# Side-chain swaps in a minibinder against a clostridial DUF177 protein

The target is a DUF177 domain-containing protein from a Clostridiaceae bacterium.

Target sequence: MLIDIHALSHGRAASIEIETEIPAHELAVSLQEIRVDSPVHFVGRLTNAGRGAIHLEGTLSAELTGLCARCLVPVTRPVVVAISEMFRSGMTTDGAESADGSYGYRGYTLDLLPPLRDNLVLALPQRLLCREDCLGLCPVCGADRNTTTCGCATAEQND

Starting minibinder: PTQVEIFQMELNELLAELKSEARYLEGKGMQGSDRYGIAKLSILKIHIYLFKLKSFPDGIVSEDLKRAINEFMEEVRTFLAQ

All structures and binding effects described here were predicted by computation, and none was measured.

## 1. F51L

Phe51, on the binder's second helix, lay against the target's Ala96, Glu97, Gly101, Ser102 and Tyr103. With leucine in its place, the design was far less likely to bind, by the model.

No reliable binding arrangement emerged. Leucine is hydrophobic too, but it is smaller and has no flat face, so it probably could not cover this stretch of loop and the adjoining tyrosine as the ring had.

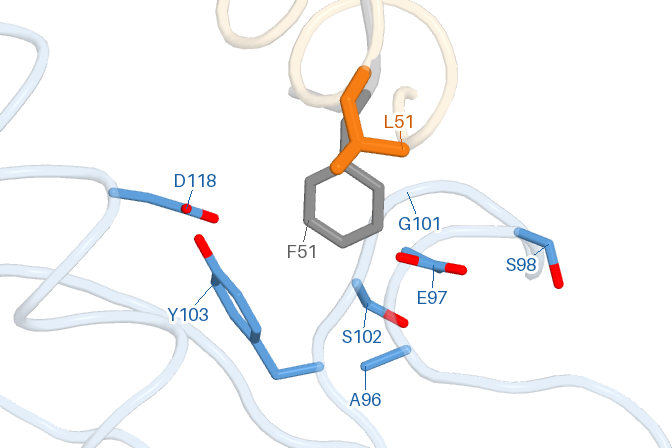
F51L, with the old side chain in gray, the new one in orange and target residues, including Glu97, Gly101, Ser102 and Tyr103, in blue. Each close-up shows one of several predicted models, with close polar atoms joined by dashes; the text counts only contacts that most of the models share.

## 2. K52N

Next along the helix, the binder's Lys52 formed a salt bridge with Glu85, on a target strand, and leaned on the target's Leu122. The model judged the asparagine variant much less likely to bind than the starting design.

It could not place this variant with confidence. Lysine offers a positive tip on a long hydrocarbon stem, and the short, neutral asparagine presumably gave up both the charge pairing and the reach.

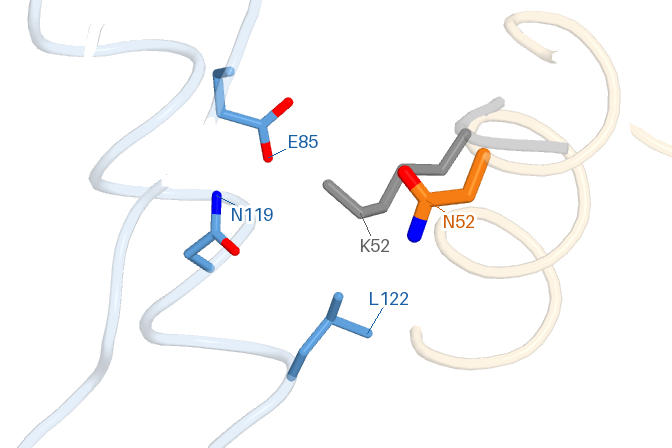
K52N, overlaid on the earlier design's pose, with target Glu85, Asn119 and Leu122.

## 3. I48E

The binder's Ile48 nestled against Asp118, Val121 and Leu122 on a target helix. Swapping it for glutamate sharply lowered the predicted likelihood of binding.

The position of the binder became uncertain. A carboxylate here would have to shed water beside the valine and leucine while facing the like charge of Asp118, a plausible double penalty.

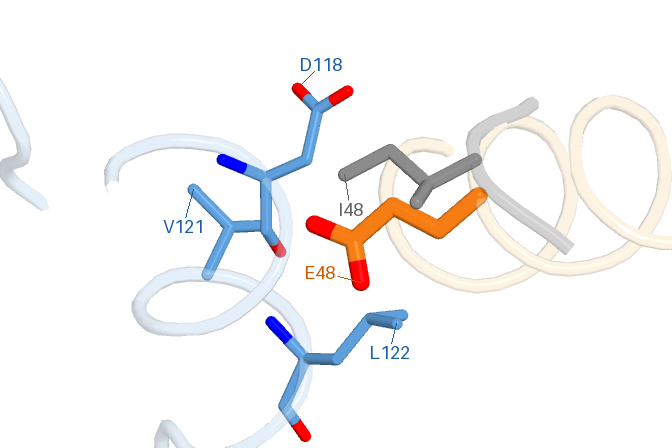
I48E, overlaid on the earlier design's pose, with target Asp118, Val121 and Leu122.

## 4. S42F

Ser42, earlier on the second helix, only grazed the target's Gln126. Phenylalanine made the design more likely to bind, by the model, and this variant became the incumbent, the design to beat.

The ring settled against Gln126, probably supplying a surface that serine was too small to offer. Elsewhere, the binder's Leu41 also reached Gln126, Lys45 met target Val121, and Glu21 formed a salt bridge with target Arg127. Binder Ile38 lost touch with Gln126, and Lys54 lost a hydrogen bond to the backbone of target Ala99. The benefit may therefore have come partly from a resettling of the interface.

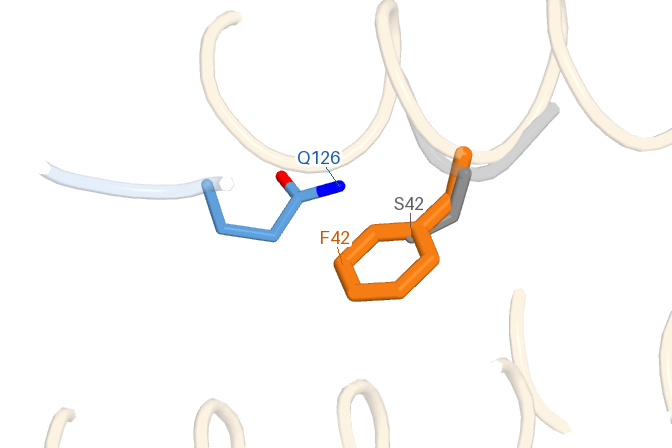
S42F beside target Gln126.

## 5. K52Q

In the incumbent, the binder's Lys52 still paired with the target's Glu85. A glutamine here left the design far less likely to bind in the prediction.

No trustworthy complex was found. Glutamine is longer than asparagine and can also donate hydrogen bonds, yet it did not stand in for lysine either. Both amides lack a positive charge, which points to the salt bridge as the important feature.

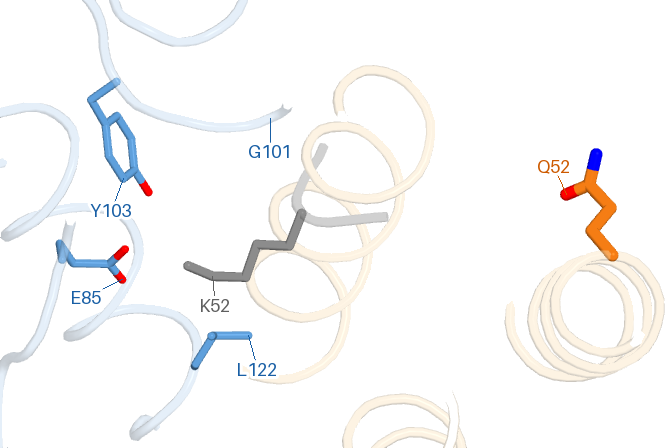
K52Q, overlaid on the earlier design's pose, with target Glu85, Gly101, Tyr103 and Leu122.

## 6. K54M

The binder's Lys54, also on the second helix, made only glancing contact with the target loop from Ser98 to Gly101. By the model, the methionine variant was much less likely to bind than the incumbent.

The prediction did not settle on a convincing complex. A nonpolar side chain may be a poor fit beside this largely polar loop, but such light contacts do not explain so large a drop.

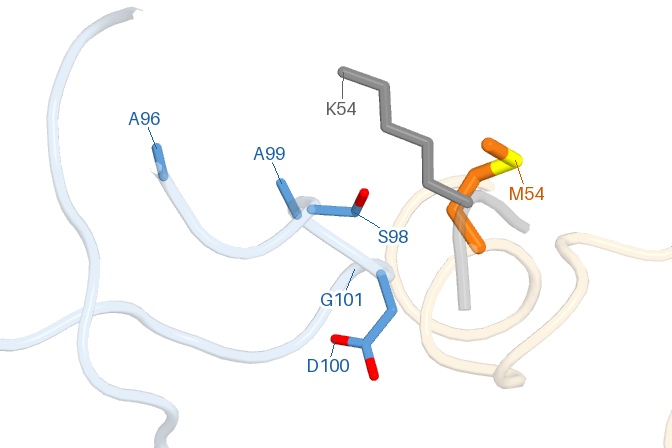
K54M near target Ser98, Ala99, Asp100 and Gly101.

## 7. G27T

Gly27, on the binder's first helix, had no consistent contact with the target. With threonine there, the design was predicted to be about as likely to bind as before, and the swap was not kept.

Threonine also stayed clear of the target, which probably accounts for the indifference. At the interface, binder Lys52 gained a hydrogen bond to target Asn119, while Lys45 slipped off target Val121.

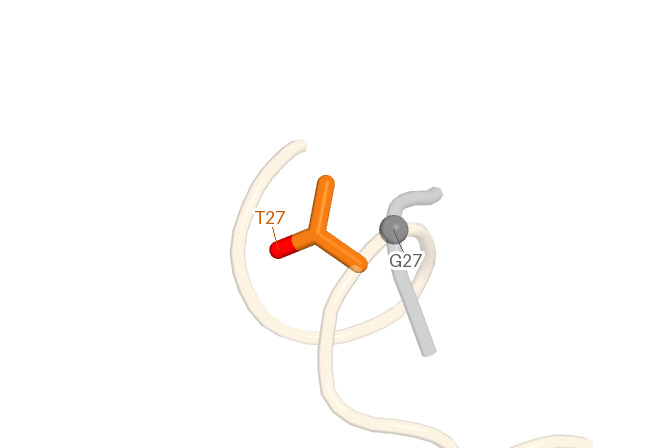
G27T, with the old binder overlaid on the new pose and no target residue near enough to draw.

## 8. K45R

Lys45, on the binder's second helix, ran along the target's Val121 and Leu122 and hydrogen-bonded to the backbone of Leu124. Arginine cut the modelled likelihood of binding steeply.

The variant could not be docked with any certainty. Since the charge was preserved, shape is the likelier explanation. Lysine's compact ammonium group can approach backbone carbonyls closely, whereas arginine's broad, flat guanidinium needs more room and a different hydrogen-bond geometry.

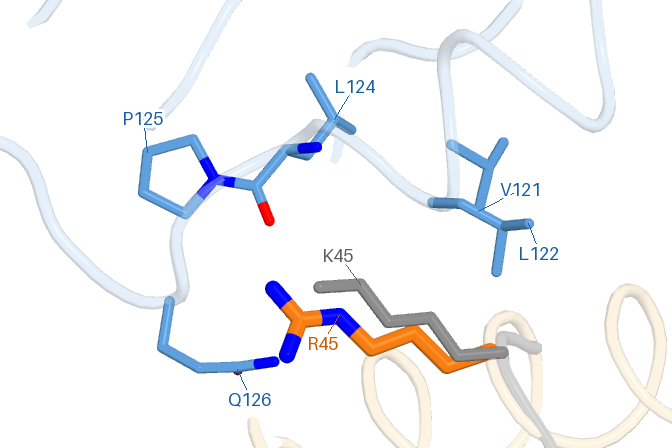
K45R, overlaid on the earlier design's pose, with target Val121, Leu122, Leu124, Pro125 and Gln126.

## 9. E21L

Glu21, on the binder's first helix, touched the target's Gln126 and formed a salt bridge with Arg127. The leucine variant was far more likely to bind, by the model, and took over as incumbent, carrying E21L/S42F.

Leu21 itself made no lasting contact with the target. Around Gln126, binder Ile38 returned, Leu41 withdrew, and Glu75 on the third helix gained a hydrogen bond. Binder Lys54 also came to rest against target Asp100.

The effect seems to have been indirect. Leucine may have steadied the binder's helices, or removing the glutamate may have freed Gln126 to take better partners. The contacts alone cannot decide between these, but the Arg127 salt bridge was evidently dispensable.

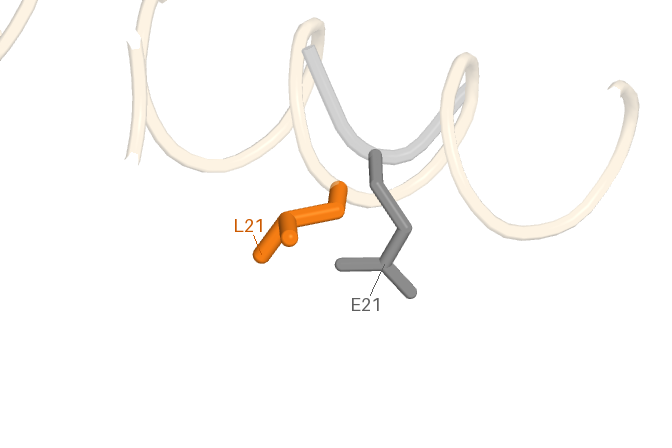
E21L, with the old binder overlaid on the new pose and no target residue within drawing range.

## 10. S55R

The binder's Ser55, one helical turn beyond Lys52, sat against the target's Gly101. Arginine raised the predicted likelihood of binding, and the incumbent became E21L/S42F/S55R.

Arg55 formed a salt bridge with target Glu85 and a hydrogen bond to the backbone of Gly101. Its length and multiple donors probably let it bridge strand and loop as serine could not, adding positive charge beside the glutamate that Lys52 already engaged.

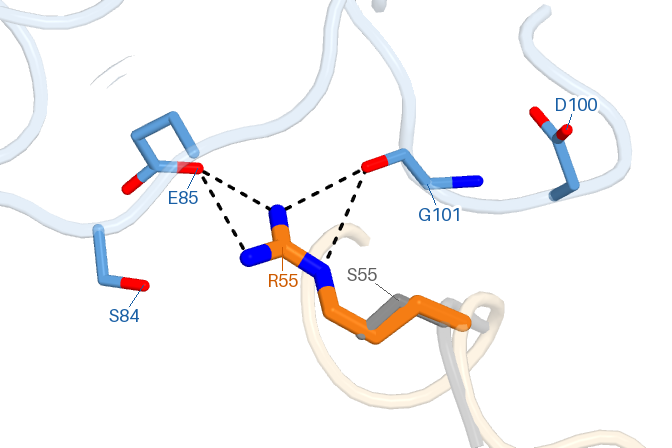
S55R with target Ser84, Glu85, Asp100 and Gly101.

## 11. I48M

The binder's Ile48 was still seated on the target's Asp118, Val121 and Leu122. The model found the methionine variant less likely to bind, so isoleucine stayed.

Met48 touched the same residues, but binder Leu41 lost target Leu31 and Lys45 lost target Val121, while Ile38 gained a backbone hydrogen bond to target Gln32. Methionine's nonpolar character probably explains why it cost less than glutamate had. Its longer, more flexible chain may nonetheless have disturbed the neighbouring packing that the compact isoleucine allowed.

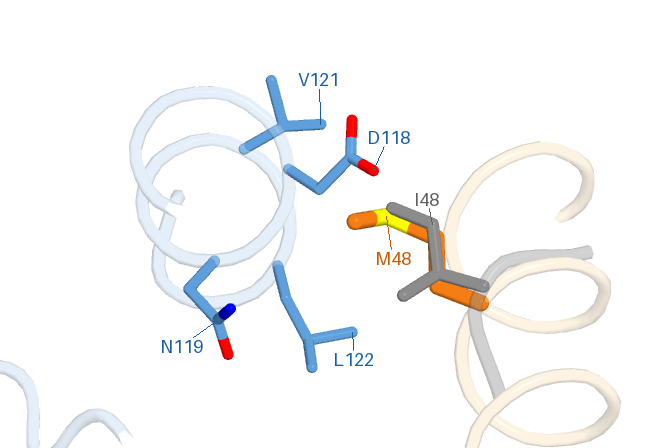
I48M with target Asp118, Asn119, Val121 and Leu122.

## 12. K54N

By now the binder's Lys54 was hydrogen-bonded to the backbone of target Ser98 and lay alongside Ala99 and Asp100. Asparagine left the predicted likelihood of binding essentially unchanged, and was not carried forward.

Asn54 kept only the contact with Asp100, suggesting that neither lysine's charge nor its hydrogen bond contributed much. The contrast with methionine could reflect a preference for polar residues, although that swap was made before E21L and S55R, in a design that may have been more fragile.

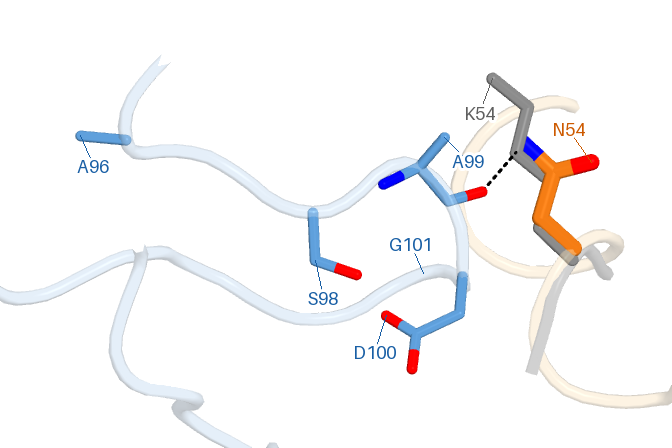
K54N near target Ser98, Ala99, Asp100 and Gly101.

## 13. D34Q

Asp34, near the start of the binder's second helix, just brushed the target's Gln32. By the model, the glutamine variant was about as likely to bind as the incumbent, which stood.

Gln34 made a backbone hydrogen bond with Gln32. This lay at the rim of the interface, where competition from water probably makes such a bond worth little.

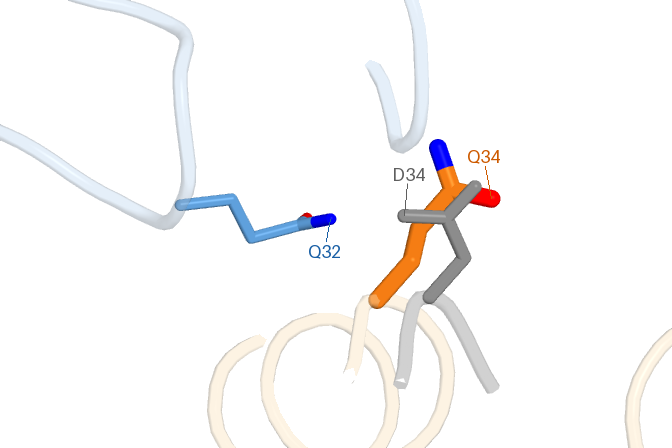
D34Q beside target Gln32.

## 14. K54E

This swap reversed the charge of binder Lys54, which contacted the target's Ser98, Ala99 and Asp100. The model saw no appreciable change in the likelihood of binding, and lysine was retained.

Like asparagine, Glu54 touched only Asp100, and farther off the binder's Gly37 gained a backbone hydrogen bond to target Gln32. That an acid was tolerated beside an aspartate suggests this position is exposed enough for water to screen its charge.

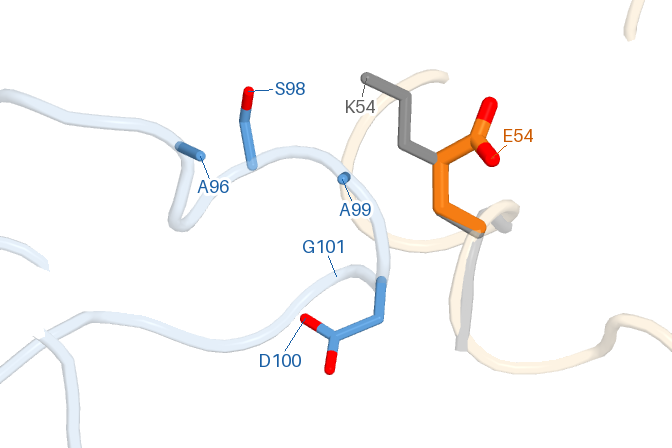
K54E near target Ser98, Ala99, Asp100 and Gly101.

## 15. E75W

Glu75, on the binder's third helix, rested against the target's Gln126 and hydrogen-bonded to it. With tryptophan, binding was predicted to be neither clearly more nor clearly less likely, and the incumbent remained.

Trp75 stayed in contact with Gln126 but lost the hydrogen bond. The larger surface may have compensated, or that bond may have mattered little.

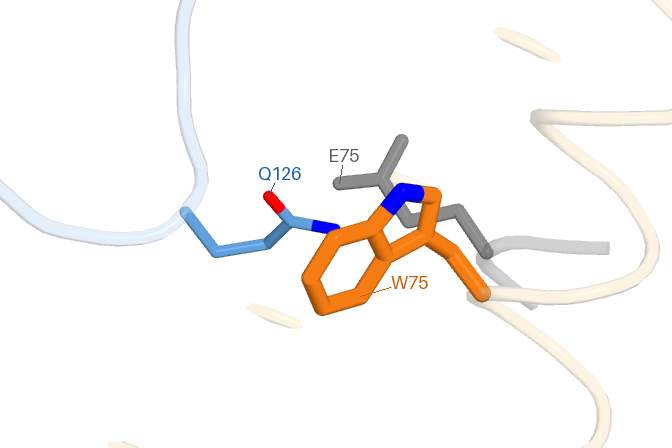
E75W beside target Gln126.

## The resulting design and the target's preferences

The best design was E21L/S42F/S55R. By the model, it was far more likely to bind than the starting design, and its interface was predicted with confidence.

Final sequence: PTQVEIFQMELNELLAELKSLARYLEGKGMQGSDRYGIAKLFILKIHIYLFKLKRFPDGIVSEDLKRAINEFMEEVRTFLAQ

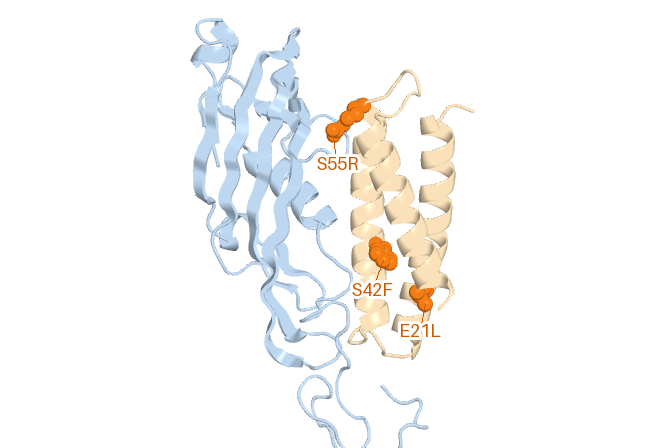
The final complex, with the target in pale blue, the binder in pale orange and the side chains that differ from the start as orange spheres.

The predictions favored a binder whose second helix laid nonpolar side chains along the target's Val121, Leu122 and Leu124. Binder Ile48 was central, preferred to methionine and strongly to glutamate. Leu41, Leu44 and Tyr49 extended that surface, though they were never varied. Position 51 called for the aromatic phenylalanine against target Gly101, Ser102 and Tyr103, and phenylalanine at 42 was preferred to serine beside target Gln126.

Positive charge was favored at specific sites: lysine at 45 for the backbone of target Leu122 and Leu124, and lysine at 52 with arginine at 55 for target Glu85. Away from direct contact, leucine at 21 was much preferred to glutamate, while binder positions 27, 34 and 75 accepted the swaps tried, and 54 accepted polar residues of either charge or none.

The predictions argued against an acid at 48, a neutral amide at 52 and, less conclusively, methionine at 54. They also disfavored the seemingly conservative K45R and F51L, so at the heart of this interface a side chain appeared to need the matching shape as well as the matching chemistry.